Q: The target is BppU N-terminal domain-containing protein, or possibly one domain of it: MDEVQLTKGDSLNFIFEIEETKQDLESCFFTCVKNKGDTNYAFIKSLNNGIKKVKTTGNSVIYSVRVAPEDTKNLDGTEYFAELKIKIDNDVFTPFQIILKFIDSIYKGVV

The starting nanobody, numbered sequentially along its chain, is: QVKLEESGGGLVQAGGSLRLSCAASGSTSSIFVMGWFRQAPGKEREFVADIDFLIDETYYADSVKGRFTIYRDNYKNTVYLQMNSLKPEDTAVYYCNAQHMRSNERYWGQGTQVTVSS

The predicted pose of the binder on its target:
């Protein structure tokens, strides 16, 4: 599982690509939990609420995901699990899962 | 790889305006988000505003909405922060930030001081 490091209160933006289709997603969720199997989300993003289509290119569709500063600045843990789930043609897929690892601000010595 | 050069800070009276600039140079083709954070003495760094170049969307902290405007120059890899109706609470070092599209790398400028006197 890939690991992404960031500071709480930073934004995180990334893209993902759905290959071999020109069809828009029916639904899409980027969910973050403190412990695997939790049903209480630390945050959740969805289409038009943090996830937007960028464009269709050839046989692919590209989406952008934003984790906003407000989603992370008040989290109390240091390691979280996030996953992307998509629905297309009535089928549900989990294209990737990541670990969000929160580290101290790189500016602690700048004050 | 990516260098961020900030300018436009200074001293201004409350109610005044400043425009900050940040120019990105180097390997900029994969930069898709640029924006601003600020840090006042003894405070944690806080988000101010950013712009996503792929979807042309801007985002603002609640404390600056309606007073600050972020925008870009597409041809110069430069973003601007127009700061209007400045308050003493806006006094801080303002840092430009850039996000790389696929590498999870973040780039930071050296900061520019904004001081708002009452």
């Amino acid at each position: 599982m890939d690991e992404v490091q960031l500071t709480k209160g930073d934004s995180l933006n990334f893209i993902f690509e759905i290959e071999e289709t020109k069809q828009d997603l029916e639904s899409c969720f980027f969910t973050c939990v403190k412990n695997k199997g939790d049903t209480n989300y630390a945050f959740i993003k969805s289409l038009n609420n943090g996830i937007k289509k960028v464009k269709t290119t050839g046989n692919s569709v590209i989406y952008s995901v934003r984790v906003a500063p407000e989603d992370t600045k008040n989290l109390d843990g240091t390691e979280y699990f996030a996953e992307l789930k998509i629905k297309i043609d009535n089928d549900v897929f989990t294209p990737f899962q990541i670990i969000l690892k929160f580290i101290d601000s790189i500016y602690k010595g700048v004050v | 790889q990516v260098k961020l050069e900030e300018s436009g800070g200074g001293l201004v009276q409350a109610g005044g305006s400043l425009r900050l600039s940040c120019a990105a140079s180097g390997s900029t083709s994969s930069i898709f988000v640029m924006g601003w954070f600020r840090q006042a003495p003894g405070k944690e760094r806080e988000f101010v505003a950013d712009i996503d170049f792929l979807i042309d969307e801007t985002y603002y902290a609640d404390s600056v909405k309606g007073r600050f405007t972020i925008y870009r120059d597409n041809y110069k890899n430069t973003v601007y922060l127009q700061m209007n109706s400045l308050k003493p609470e806006d006094t801080a070092v303002y840092y430009c930030n850039a996000q790389h599209m696929r590498s999870n790398e973040r780039y930071w400028g050296q900061g520019t001081q904004v001081t708002v006197s009452s």

All structures and binding effects here are predictions, presumably reasonable but not measured.

The first design makes the replacements F32R and E57Q. In the binder, Phe32 lies against target Asn13 and Phe14, and Glu57 forms a salt bridge with target Lys52. What happens?

A: Predicted affinity decreases sharply, and the binder cannot be placed reliably. Losing an aromatic contact or a charge pair could each explain it.

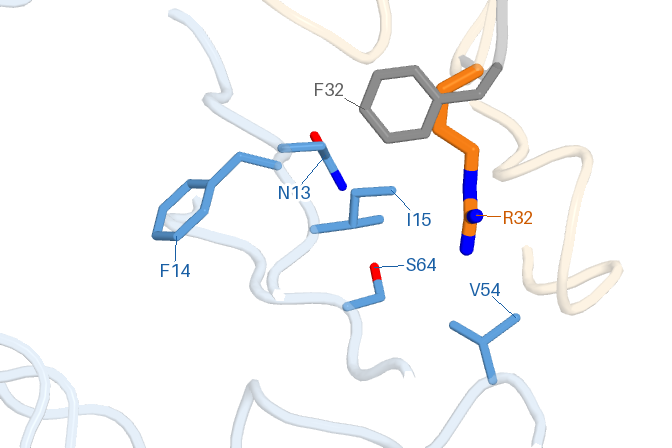
F32R near target Asn13, Phe14, Ile15, Val54 and Ser64, with the old side chain gray, the new one orange and target residues blue. Dashes in these pictures mark polar contacts in a single prediction; the text goes by what most predictions agree on, which may be fewer bonds.

Q: What about D50S with M101F? Asp50 in CDR2 bonds to target Ser11 and Arg66; Met101 in CDR3 touches target Ile15.

A: The pair comes out far behind in the prediction, with no dependable pose. Serine cannot keep the salt bridge to Arg66, and phenylalanine may be too bulky.

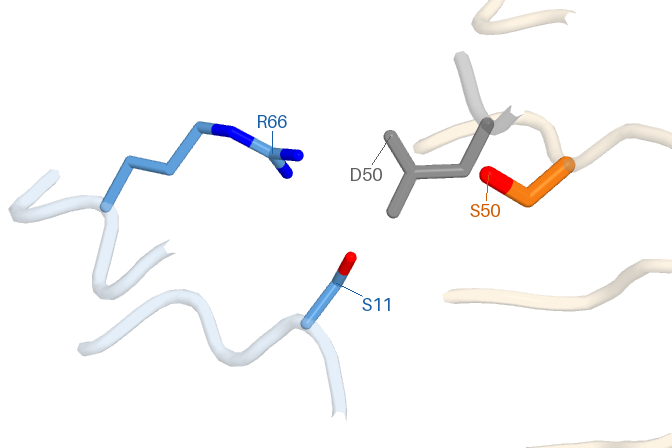
D50S with target Ser11 and Arg66.

Q: And Y59I with R102K? Tyr59 rests against target Arg66, while Arg102 has no lasting contact.

A: This is computed to be very unfavorable, and the placement is uncertain. Arginine may prefer a flat ring to a branched neighbor.

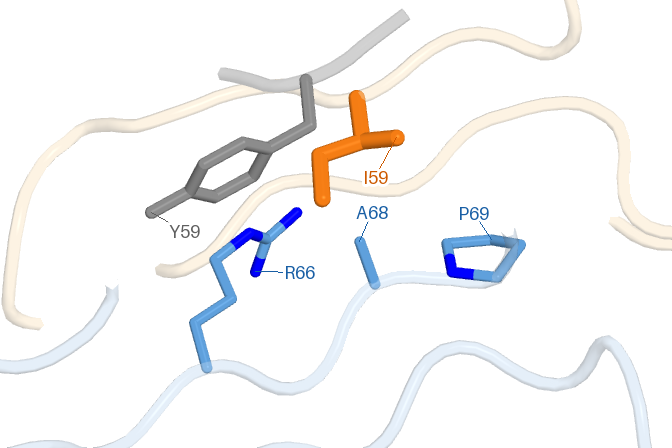
Y59I with target Arg66, Ala68 and Pro69.

Q: Suppose Y59I comes with E57D, shortening the acid paired with target Lys52?

A: Predicted affinity decreases, though less steeply. No pose is trustworthy, so any effect of aspartate's shorter reach cannot be separated from the missing ring.

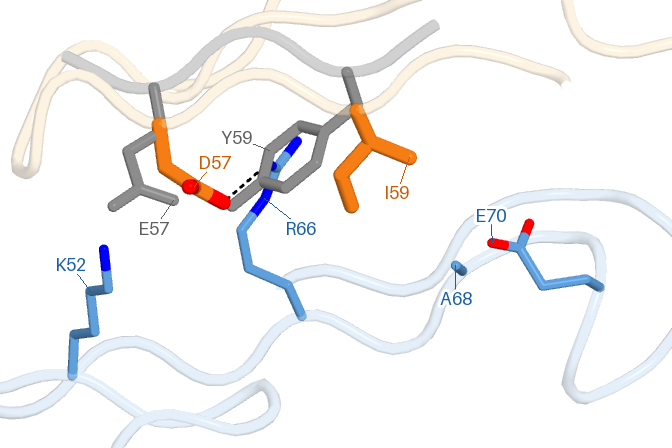
E57D and Y59I with target Lys52, Arg66, Ala68 and Glu70.

Q: How do Q99S and R106V fare? Gln99 hydrogen-bonds to target Ser11 and Asn13; Arg106 pairs with target Asp10 and bonds to the Ser11 backbone.

A: They are predicted to weaken binding greatly, leaving the docking unresolved. Both new side chains are probably too short for those bonds, and valine lacks charge.

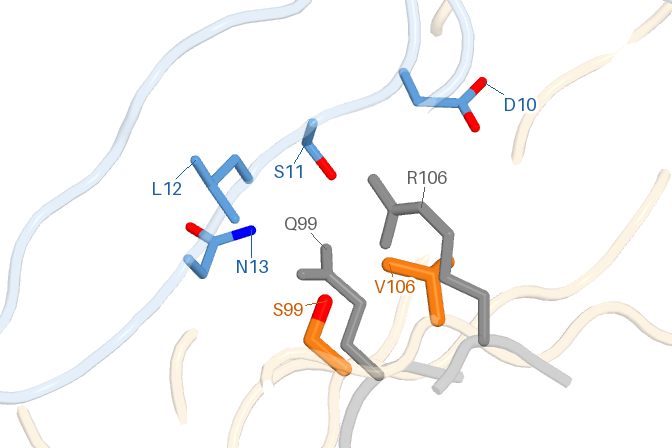
Q99S and R106V with target Asp10, Ser11, Leu12 and Asn13.

Q: What of V33T and Y59D, where Val33 touches target Asn13 and Tyr59 meets target Arg66?

A: The design falls far behind in the prediction, without a clear pose. Aspartate could attract Arg66, but that may not replace a ring's broad surface, and threonine makes position 33 more polar.

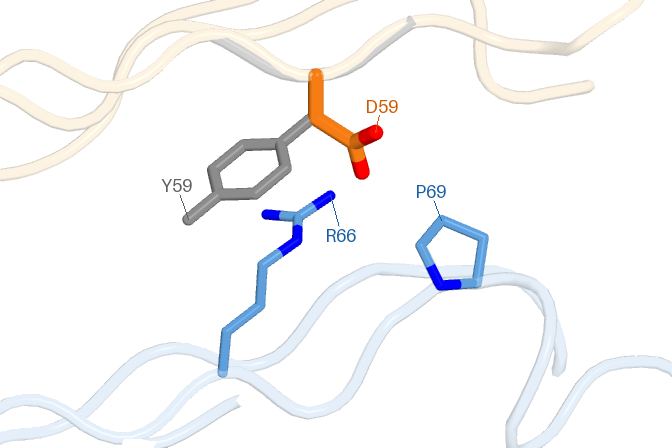
Y59D with target Arg66 and Pro69.

Q: D50N and R106L alter the partners of target Arg66 and Asp10, respectively. The result?

A: Predicted affinity drops steeply, and the complex is poorly defined. Neutralizing both residues presumably costs their salt bridges.

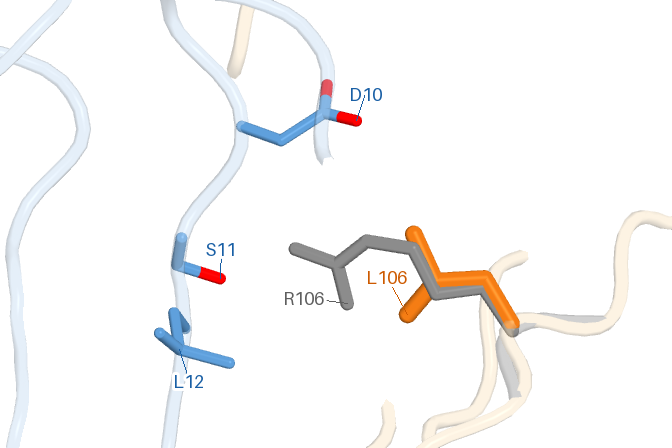
R106L with target Asp10, Ser11 and Leu12.

Q: And E57S with R106K, at the salt bridges to target Lys52 and Asp10?

A: These are computed to be strongly unfavorable, with no settled orientation. Lysine keeps the charge but lacks arginine's forked hydrogen-bonding group; losing Glu57 could also be responsible.

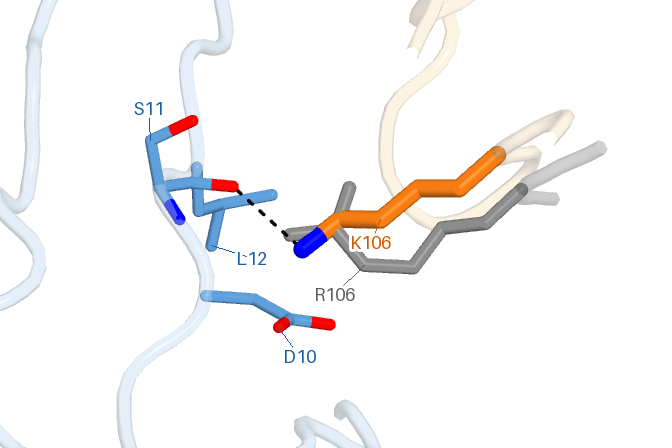
R106K with target Asp10, Ser11 and Leu12.

Q: Next come Q99E and S103A. Gln99 bonds to target Ser11 and Asn13, and Ser103 has no regular partner.

A: The pair is predicted to weaken binding markedly, and its pose is doubtful. Glutamate matches glutamine's size but cannot donate hydrogen bonds, which may matter here.

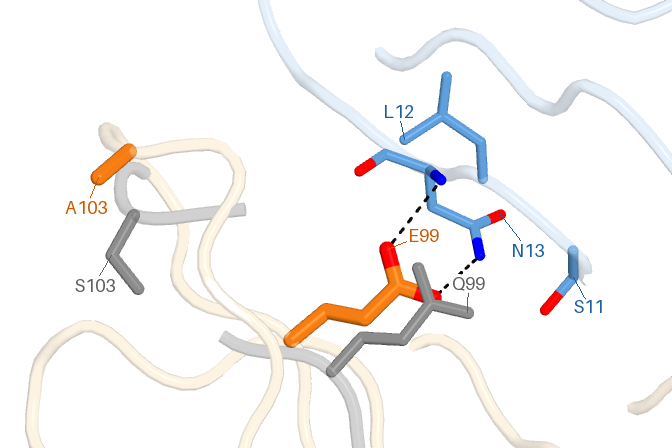
Q99E and S103A with target Ser11, Leu12 and Asn13.

Q: What if Q99H, at that same site, joins I55R? Ile55 nestles against target Lys52 and Val54.

A: Predicted affinity decreases heavily, with no reliable placement. Arginine may repel Lys52, and histidine may not reproduce glutamine's bonding geometry.

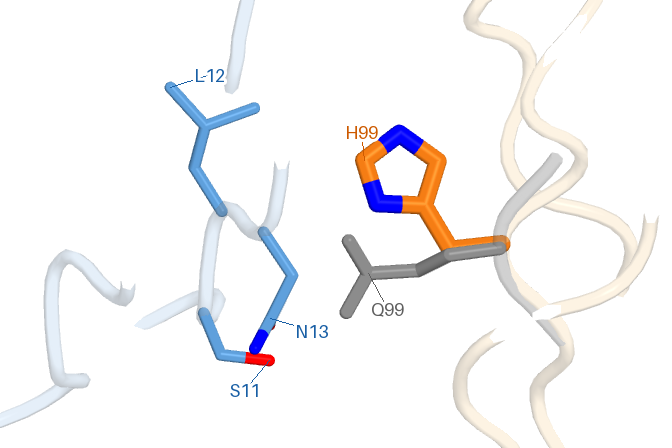
Q99H with target Ser11, Leu12 and Asn13.

Q: How about Q99E with D52N? The binder's Asp52 only grazes target Asn13 and Ser64.

A: This comes out far behind in the prediction, its docking uncertain. Both designs containing Glu99 lose, making it the likelier cause.

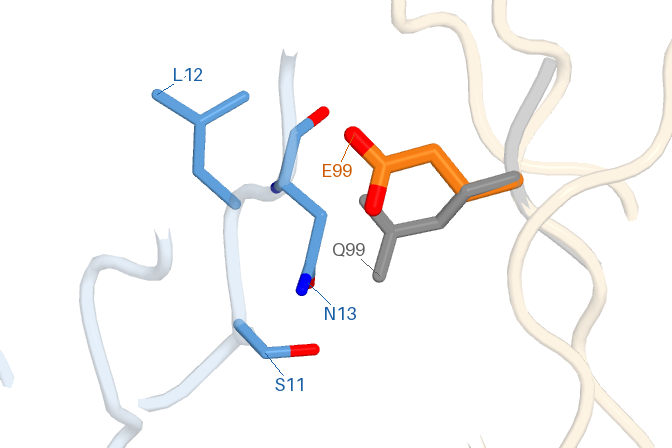
Q99E with target Ser11, Leu12 and Asn13.

Q: And V33N with R106Q, changing contacts with target Asn13 at the first position, and Asp10 and Ser11 at the second?

A: The combination is computed to be highly unfavorable and yields no convincing pose. Glutamine cannot form the salt bridge, and asparagine may fit less snugly than valine.

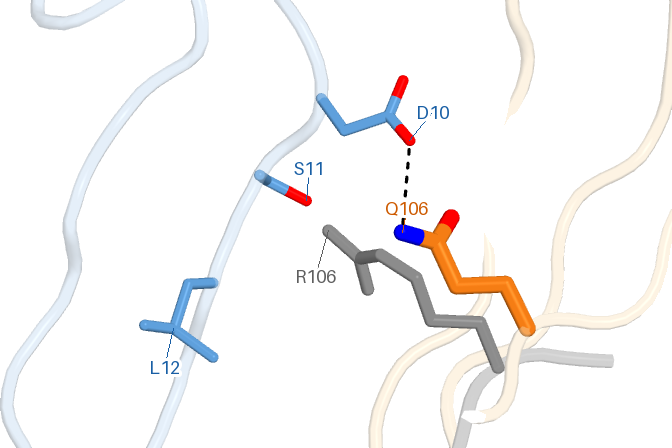
R106Q with target Asp10, Ser11 and Leu12.

Q: What do M101I and S103A do? Met101 touches target Ile15, while Ser103 is unengaged.

A: Predicted affinity increases, and this design becomes the incumbent. Ile101 still touches Ile15, and Ala103 finds no steady partner, so the contacts don't explain the gain. Branched isoleucine may stiffen the loop.

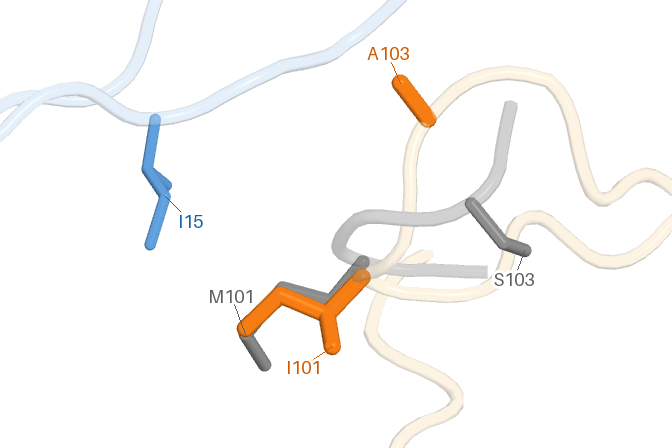
M101I and S103A with target Ile15.

Q: Add D52E and A103P. In the incumbent, Asp52 hydrogen-bonds to target Asn13 and Ser64, and Ala103 is free.

A: They are predicted to strengthen binding greatly, and both are kept. Glu52 only brushes those partners, but Pro103 meets target Val4, which the binder's Asn104 leaves. The binder's Phe32 gains contact with target Phe14, and Gln99 bonds to the target's Ser11 backbone. Proline plausibly braces CDR3 while adding nonpolar contact, though its share is not isolated.

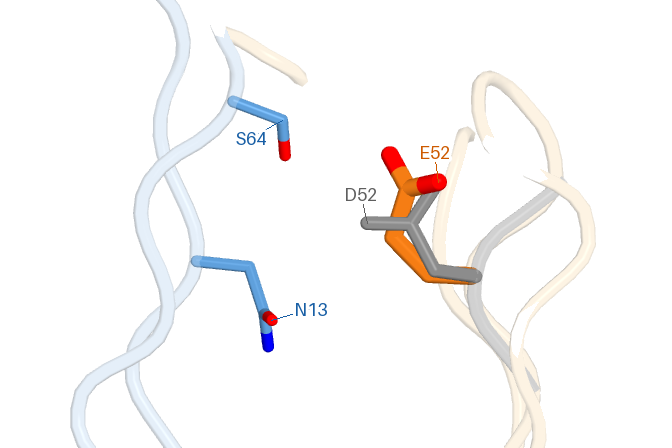
D52E with target Asn13 and Ser64.

Q: Now F32Y and Y59N, where the rings lie against target Asn13 and Phe14, and against Arg66, respectively?

A: The design lands far behind the incumbent in the prediction, with an unreliable pose. The added hydroxyl may crowd position 32, and asparagine removes the ring at 59, as other losing designs do.

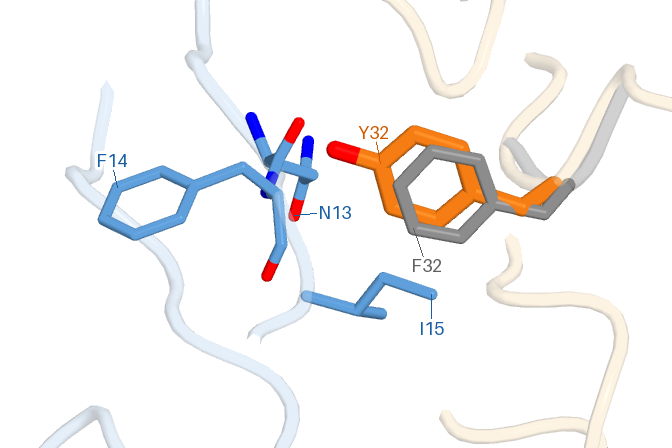
F32Y with target Asn13, Phe14 and Ile15.

Q: What about E52N and E105K? Glu52 skims target Asn13 and Ser64, and Glu105 has no stable contact.

A: This comes out ahead in the prediction and becomes the incumbent. Asn52 hydrogen-bonds to Ser64, perhaps because a shorter side chain fits better, while Lys105 stays unengaged. The binder's Phe32 reaches target Ile15, Ile101 forms a backbone-to-backbone hydrogen bond with that residue, and Arg45 bonds to target Thr7. The binder's Asn104 loses its bonds to the backbone of target Glu3 and Gln5. Either replacement could contribute.

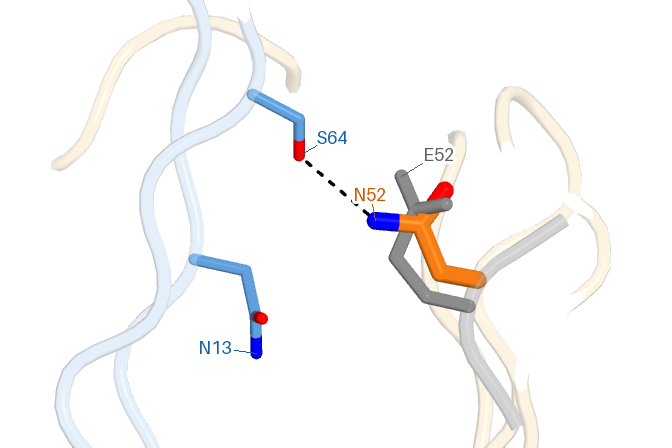
E52N with target Asn13 and Ser64.

Q: And I101M with P103D? Ile101 holds target Ile15 through side chain and backbone, and Pro103 sits against target Val4 and Phe14.

A: Predicted affinity decreases sharply, so the incumbent stays. Met101 touches Ile15 without the backbone bond, Asp103 has no steady contact, and the binder's Arg106 loses target Leu12 and the Ser11 backbone. A looser loop and a charge facing a nonpolar patch are plausible causes.

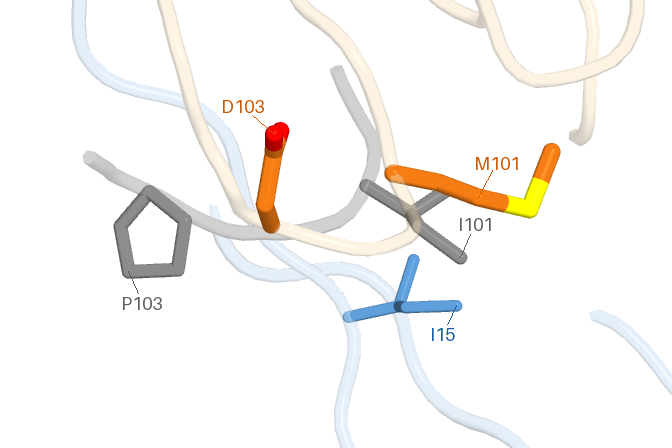
P103D and I101M with target Ile15.

Q: Which design is best overall?

A: The incumbent, which differs from the start by D52N, M101I, S103P and E105K. It comes out far ahead of the start in the prediction, with a confidently modelled interface: QVKLEESGGGLVQAGGSLRLSCAASGSTSSIFVMGWFRQAPGKEREFVADINFLIDETYYADSVKGRFTIYRDNYKNTVYLQMNSLKPEDTAVYYCNAQHIRPNKRYWGQGTQVTVSS

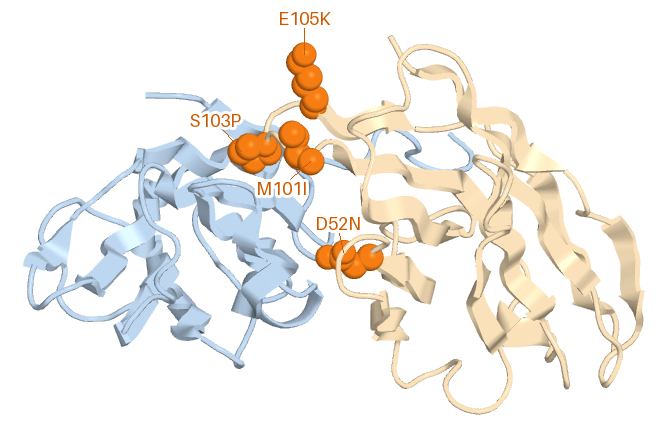
The final complex, with the target pale blue, the binder pale orange and side chains that differ from the start as orange spheres.

Q: What does this target want from a binder?

A: The predictions favor a polar core around target residues 10 to 13: glutamine at binder position 99, arginine at 106 and aspartate at 50, which also pairs with target Arg66. Framework Arg45 and Phe37 meet target Asp10, and Phe47 meets target Pro69, though these positions are never varied.

Around that core, they favor phenylalanine at 32, valine at 33, isoleucine at 101 and proline at 103, covering target Val4 and Asn13 to Ile15. In CDR2, they favor asparagine at 52 for target Ser64, isoleucine at 55 and glutamate at 57 for target Lys52, and tyrosine at 59 for target Arg66.

They disfavor neutralizing the salt bridges, replacing Gln99, removing the ring at 59 or putting charges against nonpolar patches. Because replacements always come in pairs, each single-position preference remains an inference.